Scientist: How does a nanobody grip a site made mostly of strands, where hydrophobic side chains lie among acidic groups and an arginine? The target is a DUF6318 family protein from Cellulomonas fengjieae.

Target: MPPEAMSTPSGDGAAAAATYFTQLYAYAYATADLTAWKAMSEPDCQFCNSVTEDINSMILERGSETSAPIVVTSAVGTPIEPGAFYSATVHMHQGASTRYDRDGNVVTTGVARSYELLFALAWRDGWFVRQIDTTTLDETAAP

Starting nanobody: QVQLQESGGGLVQAGGSLRLSCAASGNISSGSLMGWYRQAPGKEREFVAAIFRNEYAQYADSVKGRFTISRDNAKNTVYLQMNSLKPEDTAVYYCASMNLDYWGQGTQVTVSS

The predicted pose of the binder on its target:
């Protein structure tokens, strides 16, 4: 369920929206349910589309994915054009992951990593993700 | 320490064009959000345009279709191409690193009627 803080067009609202979308990433991979993800993604969001395409491919191949939880360690929102456009910087730790094929064989594994996510967010009586720019943080920073 | 230096301002007739440059030095993060704000005398500073490292760009409604922001990450430089200039565009234009809170000293743009 979306956090109540997301109901306001503010820096804190943008931070809450970015945090929520970061958790939707994990939810979408774990469940293959893209409904909330797509509803919040703008059509031109390349990051959003690449995730949708990856999950759709996994579904078509009848694979699955498990991971240790995503931990959001900080989120800071900044009004860029108040009432309309915001940025948010999210720091998060993505746990180790394993992808399986239809027969349950391991296809690939992902190591735990920390990321900085820079969100471009639009407010239109709700939050929409226009783009995400990702930066991998130091590999030794995994807790 | 990040230092931002604007250039390219000046006087131009309405309908004309200018191109602003913002050279960045110091420890600029490659993931920085860079942009332009402007401030006319007696008014609050207002958003003009922003660009992400991946070149995604956002514009204020008042400049959409007339201004184009771009960046050259190899040169650590951000550009603002301003076309179809109006007297209302007269302001000091500031380059900013919005996620690091660094600002340049500004460059004057004056659009005569």
């Amino acid at each position: 369920m979306p956090p109540e803080a997301m109901s306001t067009p503010s820096g804190d609202g943008a931070a809450a929206a970015a945090t929520y979308f970061t958790q939707l990433y994990a939810y979408a991979y774990a469940t293959a349910d893209l409904t909330a993800w797509k509803a919040m993604s703008e059509p031109d969001c390349q990051f959003c589309n690449s995730v949708t395409e990856d999950i759709n491919s996994m579904i078509l191949e009848r694979g699955s994915e498990t991971s240790a939880p995503i931990v959001v360690t900080s989120a800071v929102g900044t009004p860029i054009e108040p009432g309309a456009f915001y940025s948010a910087t999210v720091h998060m730790h993505q746990g180790a992951s394993t992808r399986y094929d239809r027969d349950g064989n391991v296809v690939t594994t992902g190591v735990a990593r920390s990321y900085e996510l820079l969100f471009a967010l639009a407010w239109r009586d709700g939050w929409f993700v226009r783009q995400i720019d990702t930066t991998t943080l130091d590999e030794t920073a995994a807790p | 320490q990040v230092q931002l230096q604007e250039s390219g301002g000046g006087l131009v007739q309405a309908g004309g064009s200018l191109r602003l440059s913002c050279a960045a030095s110091g420890n600029i993060s490659s993931g920085s959000l860079m942009g332009w704000y402007r401030q006319a005398p007696g008014k609050e500073r207002e958003f003009v345009a922003a660009i992400f490292r991946n070149e995604y760009a956002q514009y204020a409604d008042s400049v959409k279709g007339r201004f184009t922001i771009s960046r050259d990450n190899a040169k650590n430089t951000v550009y603002l191409q301003m076309n179809s200039l109006k007297p209302e565009d007269t302001a000091v234009y500031y380059c900013a690193s919005m996620n690091l809170d660094y600002w340049g000293q500004g460059t004057q743009v004056t659009v005569s009627s």

Colleague: It has to cover the hydrophobic patch while accommodating the charges. All structures and binding effects here are computed by modelling and evaluating interfaces, not measured. Numbering runs sequentially along each chain, without an antibody scheme.

Initially, binder L33, F47 and M98 surround target I80, whose backbone hydrogen-bonds with binder Y37. In the binder's CDR2 loop, F52, Y56 and Q58 cover a surface including target F85, L118, A120 and R130. This design is our reference until a variant outranks it.

Scientist: What does Y to S at position 56 of the binder do?

Colleague: It ranks about the same, so the reference stays. Tyrosine lies against target F85, A120, R130 and Q131, whereas serine only grazes R130. A new hydrogen bond from binder Q58 to target E81 may compensate.

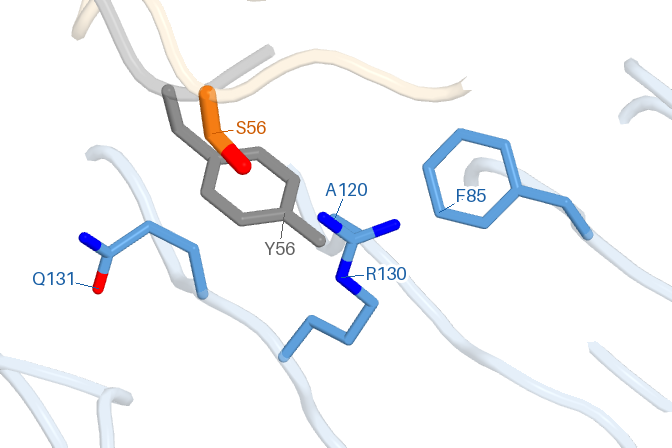
Y to S at position 56, with the old side chain gray, the new one orange, and target F85, A120, R130 and Q131 blue. Dashes in these pictures mark polar contacts in a single prediction; only those that persist from model to model count as bonds in the text.

Scientist: And L to K at position 33 with Y to N at position 59?

Colleague: The pair scores far below the reference. Leucine rests on target I80 and tyrosine skims target E81, but the variant cannot be placed reliably. This round alone cannot separate the substitutions.

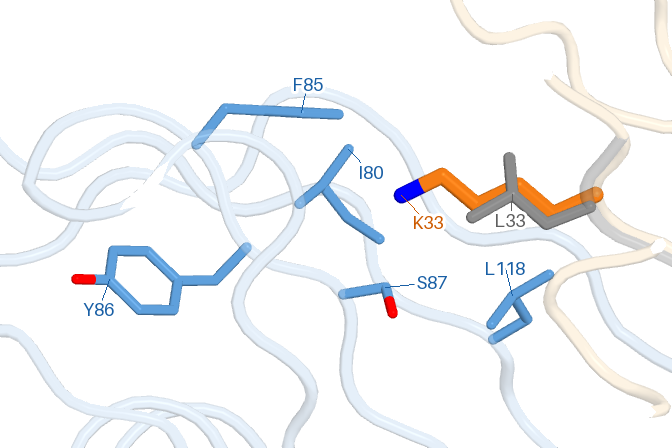
L to K at position 33, overlaid on the reference pose near target I80, F85 and L118.

Scientist: What about L to E at position 33 with Q to N at position 58?

Colleague: The ranking hardly moves. Glutamate leaves target I80 and just brushes L118, which binder R53 now contacts. Asparagine retains glutamine's amide group, its contact with target F85 and its hydrogen bond to R130.

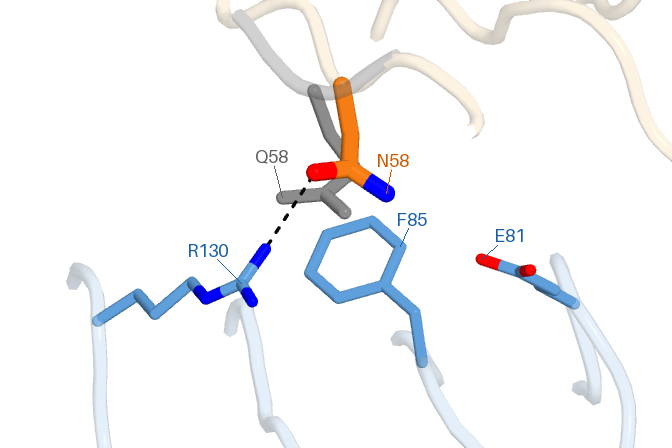
Q to N at position 58, beside target E81, F85 and R130.

Scientist: L to N at position 33?

Colleague: That ranks lower. A short polar amide may be a poor replacement for leucine against target I80, but no dependable pose emerges to confirm this.

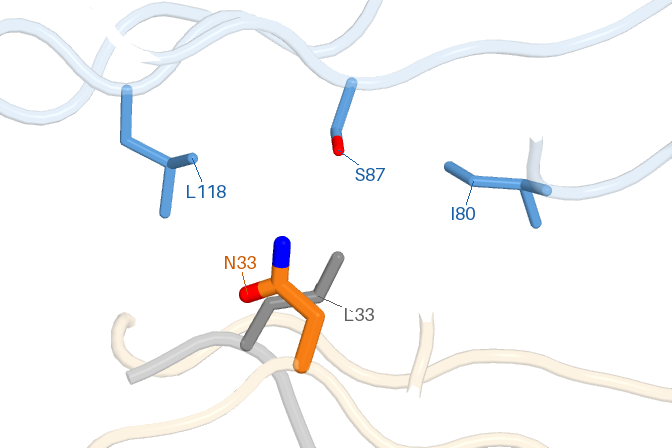
L to N at position 33, with target I80, S87 and L118.

Scientist: How does F to Y at position 52 fare?

Colleague: It scores roughly level with the reference. The ring keeps target L118 and A120 but loses F85 and F119. Binder Q58 releases target F85 and R130, while binder Y56 picks up a hydrogen bond to R130, perhaps offsetting the losses.

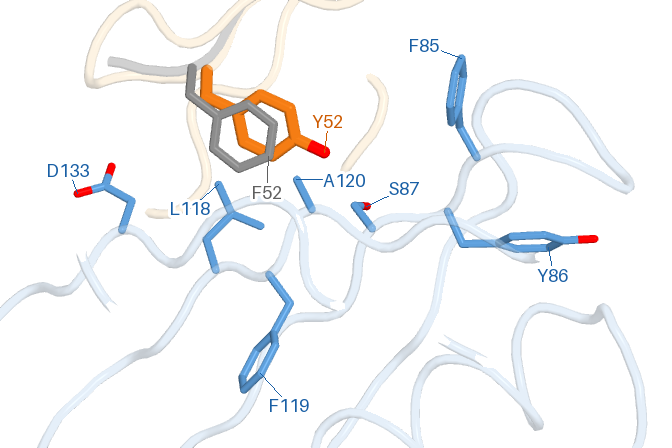
F to Y at position 52, among target F85, L118, F119 and A120.

Scientist: And Y to R at position 56?

Colleague: The modelled interaction gets weaker. Arginine forms salt bridges with target E42 and D44, but sacrifices the ring's packing and brings positive charge close to target R130. Binder L33 also loses target I80, and binder F52 loses target F119. These costs seem to outweigh the bridges.

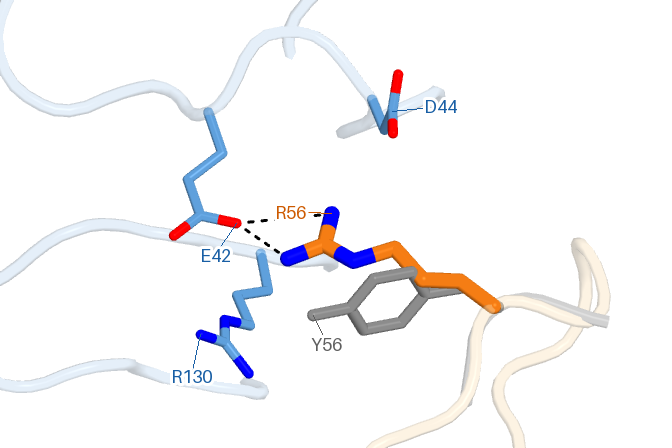
Y to R at position 56, overlaid on the new pose with target E42, D44 and R130.

Scientist: What of L to K at position 33 with Y to W at position 56?

Colleague: That variant is predicted to bind far more weakly. No trustworthy pose shows what becomes of the contacts around target I80 and A120. Lysine is suspect, having appeared in another poor pair, but tryptophan's own effect is unknown.

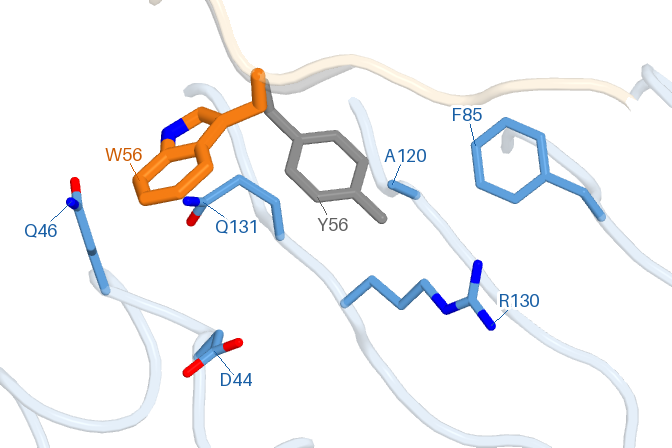
Y to W at position 56, overlaid on the reference pose near target F85, A120, R130 and Q131.

Scientist: F to V at position 52?

Colleague: It ranks far lower, and its placement is uncertain. Phenylalanine spans target F85, L118, F119 and A120. Since tyrosine is tolerated, valine probably lacks the necessary reach and flat surface, despite being hydrophobic.

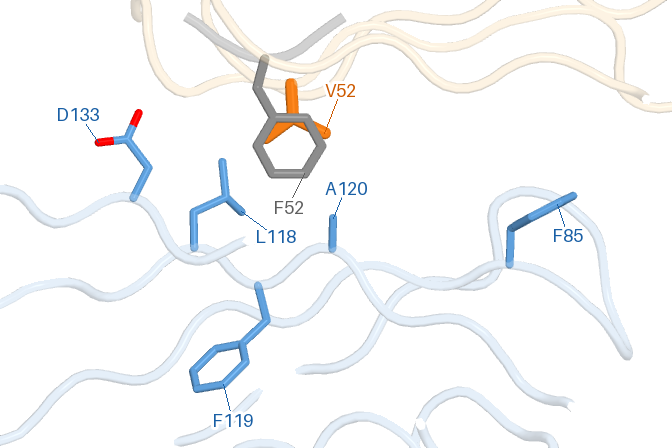
F to V at position 52, with target F85, L118, F119 and A120.

Scientist: What about N to S at position 54 with N to V at position 99?

Colleague: The modelled interaction gets stronger, and both substitutions enter the reference. Where N54 only skims the target, serine hydrogen-bonds to target D133 through both backbone and side chain. Binder R53 gains hydrogen bonds to target D133 and the T134 backbone, and binder F52 reaches D133 too. Position 99, previously without a steady partner, lightly touches target S87, T89 and L118. The new bonds plausibly explain the gain, though neither substitution is tested alone.

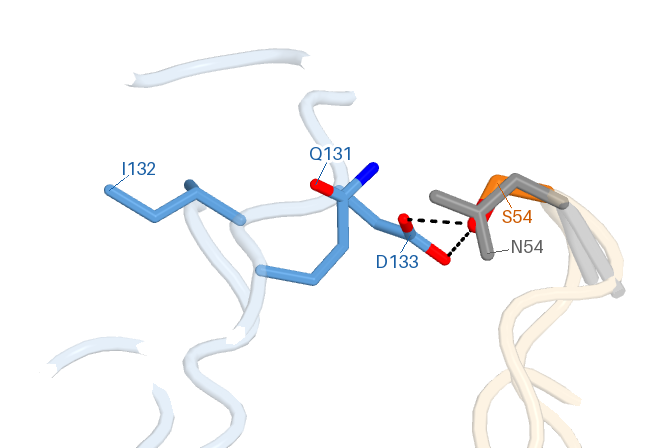
N to S at position 54, beside target Q131, I132 and D133.

Scientist: And Y to E at position 56?

Colleague: It scores far below the new reference. Glutamate forms a salt bridge with target R130 and keeps Q131, but loses A120, while binder S54 loses its backbone bond to target D133. Pairing charges apparently cannot repay that.

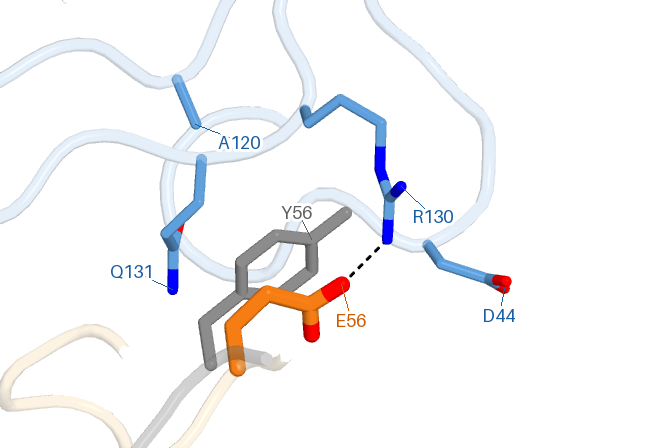
Y to E at position 56, with target D44, A120, R130 and Q131.

Scientist: What happens with S to R at position 54?

Colleague: Predicted binding is much weaker. Arginine finds no lasting partner, and serine's bonds to target D133 vanish. Binder F52 and R53 also lose D133, and binder M98 loses target I80, suggesting that a long side chain here unsettles the wider interface.

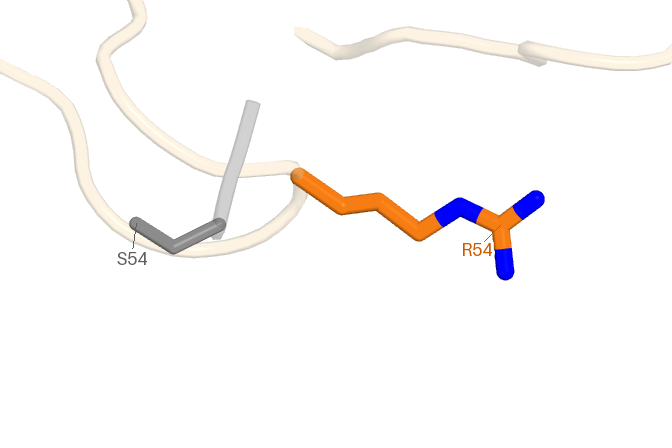
S to R at position 54, overlaid on the new pose.

Scientist: And L to K at position 33 by itself?

Colleague: It ranks far lower, with no reliable pose to replace leucine's fit against target I80. Lysine alone is therefore damaging in this reference, and could account for the earlier pairs containing it.

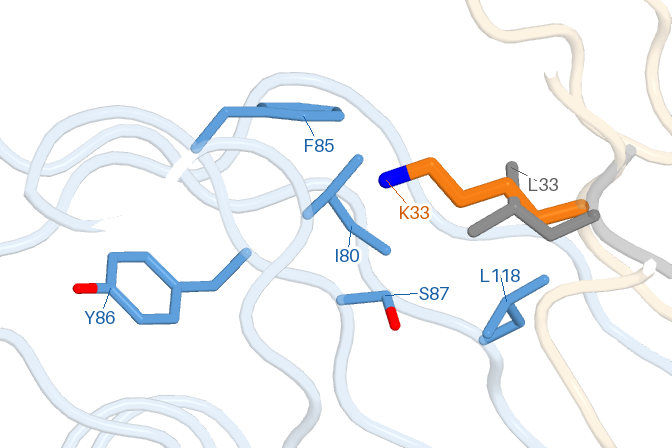
L to K at position 33, overlaid on the reference pose beside target I80, S87 and L118.

Scientist: How about S to A at position 32 with Y to P at position 56?

Colleague: Together they score far below the reference, leaving the pose unresolved. Serine only brushes target L118, whereas tyrosine covers target A120, R130 and Q131. Proline removes the aromatic ring and constrains the backbone, which may matter, but alanine could contribute.

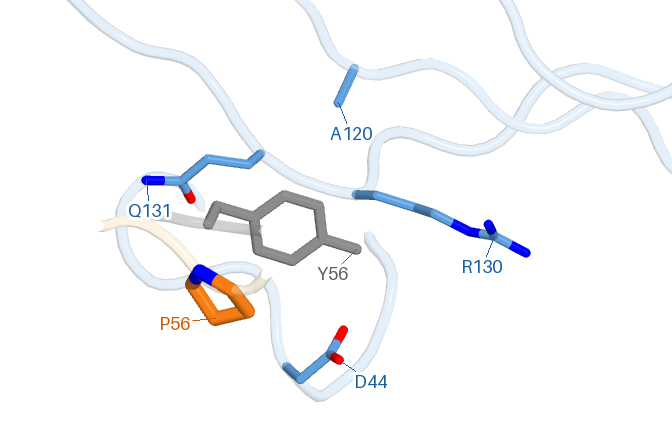
Y to P at position 56, overlaid on the reference pose near target A120, R130 and Q131.

Scientist: L to E at position 33 with Y to F at position 56?

Colleague: The modelled interaction is essentially unchanged, so neither is kept. Glutamate maintains contact with target I80, and phenylalanine with target A120, R130 and Q131, suggesting that tyrosine's hydroxyl is dispensable here. Binder F47 gains target F85, while binder F52 loses F85, F119 and D133.

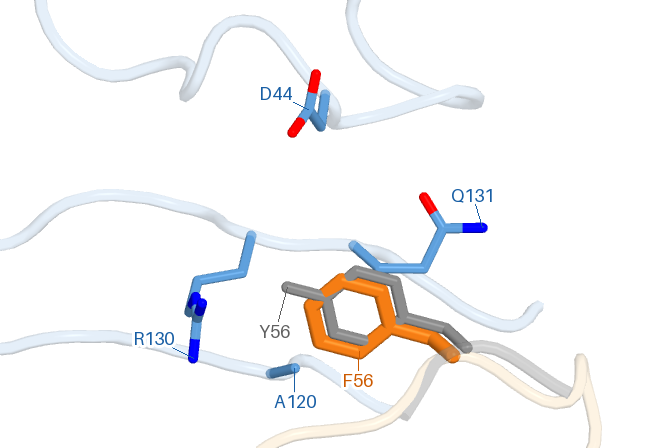
Y to F at position 56, with target A120, R130 and Q131.

Scientist: What about F to I at position 52 with R to T at position 53?

Colleague: This pair ranks far lower and has no credible placement. It replaces both the ring over the hydrophobic patch and the arginine that hydrogen-bonds to target D133, T134 and T135. Losing the ring echoes the valine result at 52, but either substitution could be responsible.

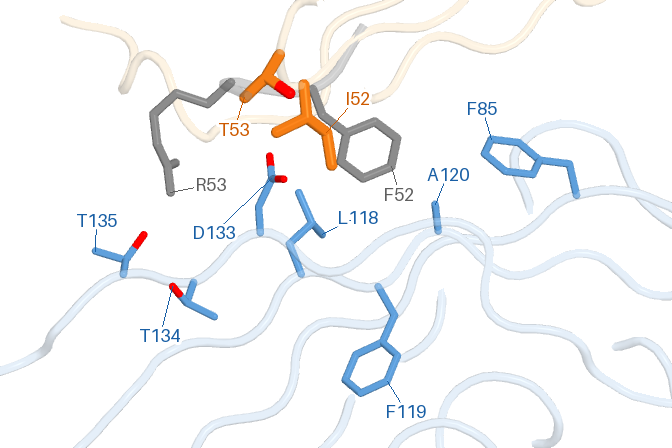
F to I at position 52 and R to T at position 53, overlaid on the reference pose near target F85, L118, D133 and T135.

Scientist: L to H at position 33?

Colleague: The modelled interaction gets much weaker. A rigid, polar ring may fit poorly where leucine meets target I80, though the pose is too uncertain to tell.

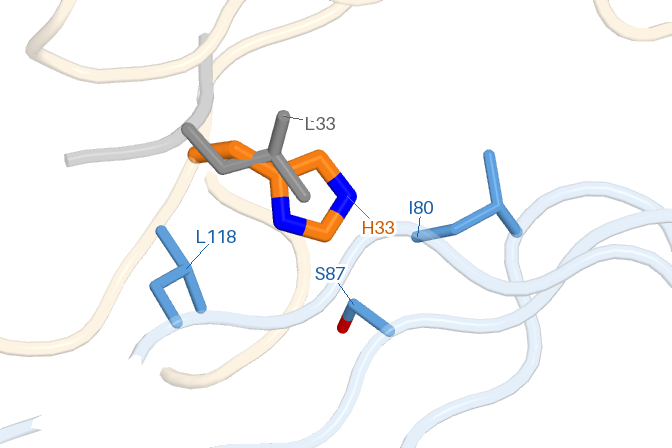
L to H at position 33, near target I80, S87 and L118.

Scientist: And Q to G at position 58?

Colleague: It scores above the reference and is carried forward. Glutamine's packing on target F85 and hydrogen bond to R130 dwindle to faint contacts, but binder F47 now meets F85 and binder Y56 bonds to R130. Removing a side chain may let its neighbours settle closer.

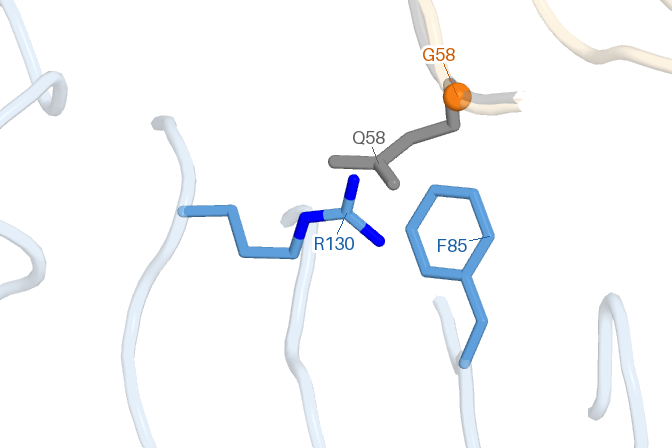
Q to G at position 58, beside target F85 and R130.

Scientist: What does L to E at position 33 do on this reference?

Colleague: It is predicted to bind more tightly, and is kept. Like leucine, glutamate lies against target I80, presumably through its methylene groups. Binder R53 adds packing on target D133, while binder F52 loses target F119. These shifts do not clearly explain the gain. The earlier pairs containing this glutamate are neutral, so context may matter.

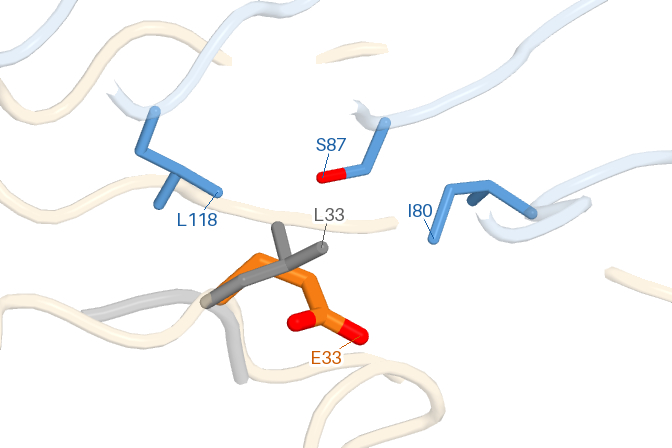
L to E at position 33, with target I80, S87 and L118.

Scientist: Which design ranks highest overall?

Colleague: The one carrying E33, S54, G58 and V99. It ranks far above the start, with a confidently predicted interface.

Final nanobody: QVQLQESGGGLVQAGGSLRLSCAASGNISSGSEMGWYRQAPGKEREFVAAIFRSEYAGYADSVKGRFTISRDNAKNTVYLQMNSLKPEDTAVYYCASMVLDYWGQGTQVTVSS

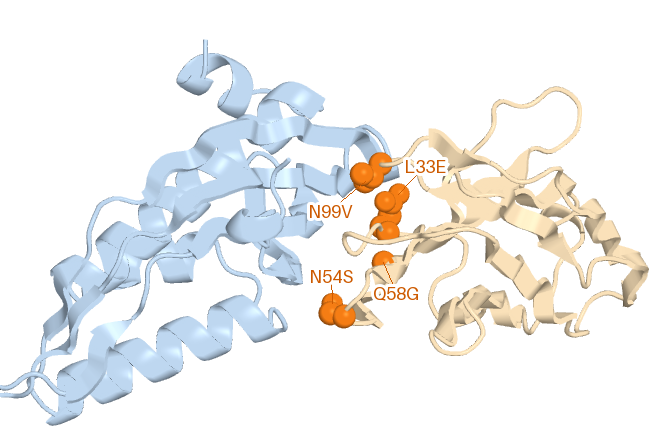
The final complex, with the target pale blue, the binder pale orange and side chains that differ from the start as orange spheres.

Scientist: So what does this target want from a binder?

Colleague: The predictions favor enclosing target I80 with binder F47, M98 and residue 33, while binder Y37 bonds to its backbone. Position 33 suits leucine or, in the final context, glutamate, but not lysine, histidine or asparagine.

They also favor aromatic rings at binder 52, over target L118 and A120, and at 56, against target R130 and Q131. Valine at 52 and arginine or glutamate at 56 are best avoided, although serine at 56 is tolerated in the starting design.

Along target D133 to T135, the preferred designs make hydrogen bonds through binder R53 and a small S54, introduced together with V99; arginine at 54 is strongly disfavored. At binder 58 the predictions favor glycine, apparently leaving room for nearby rings to reach target F85 and R130.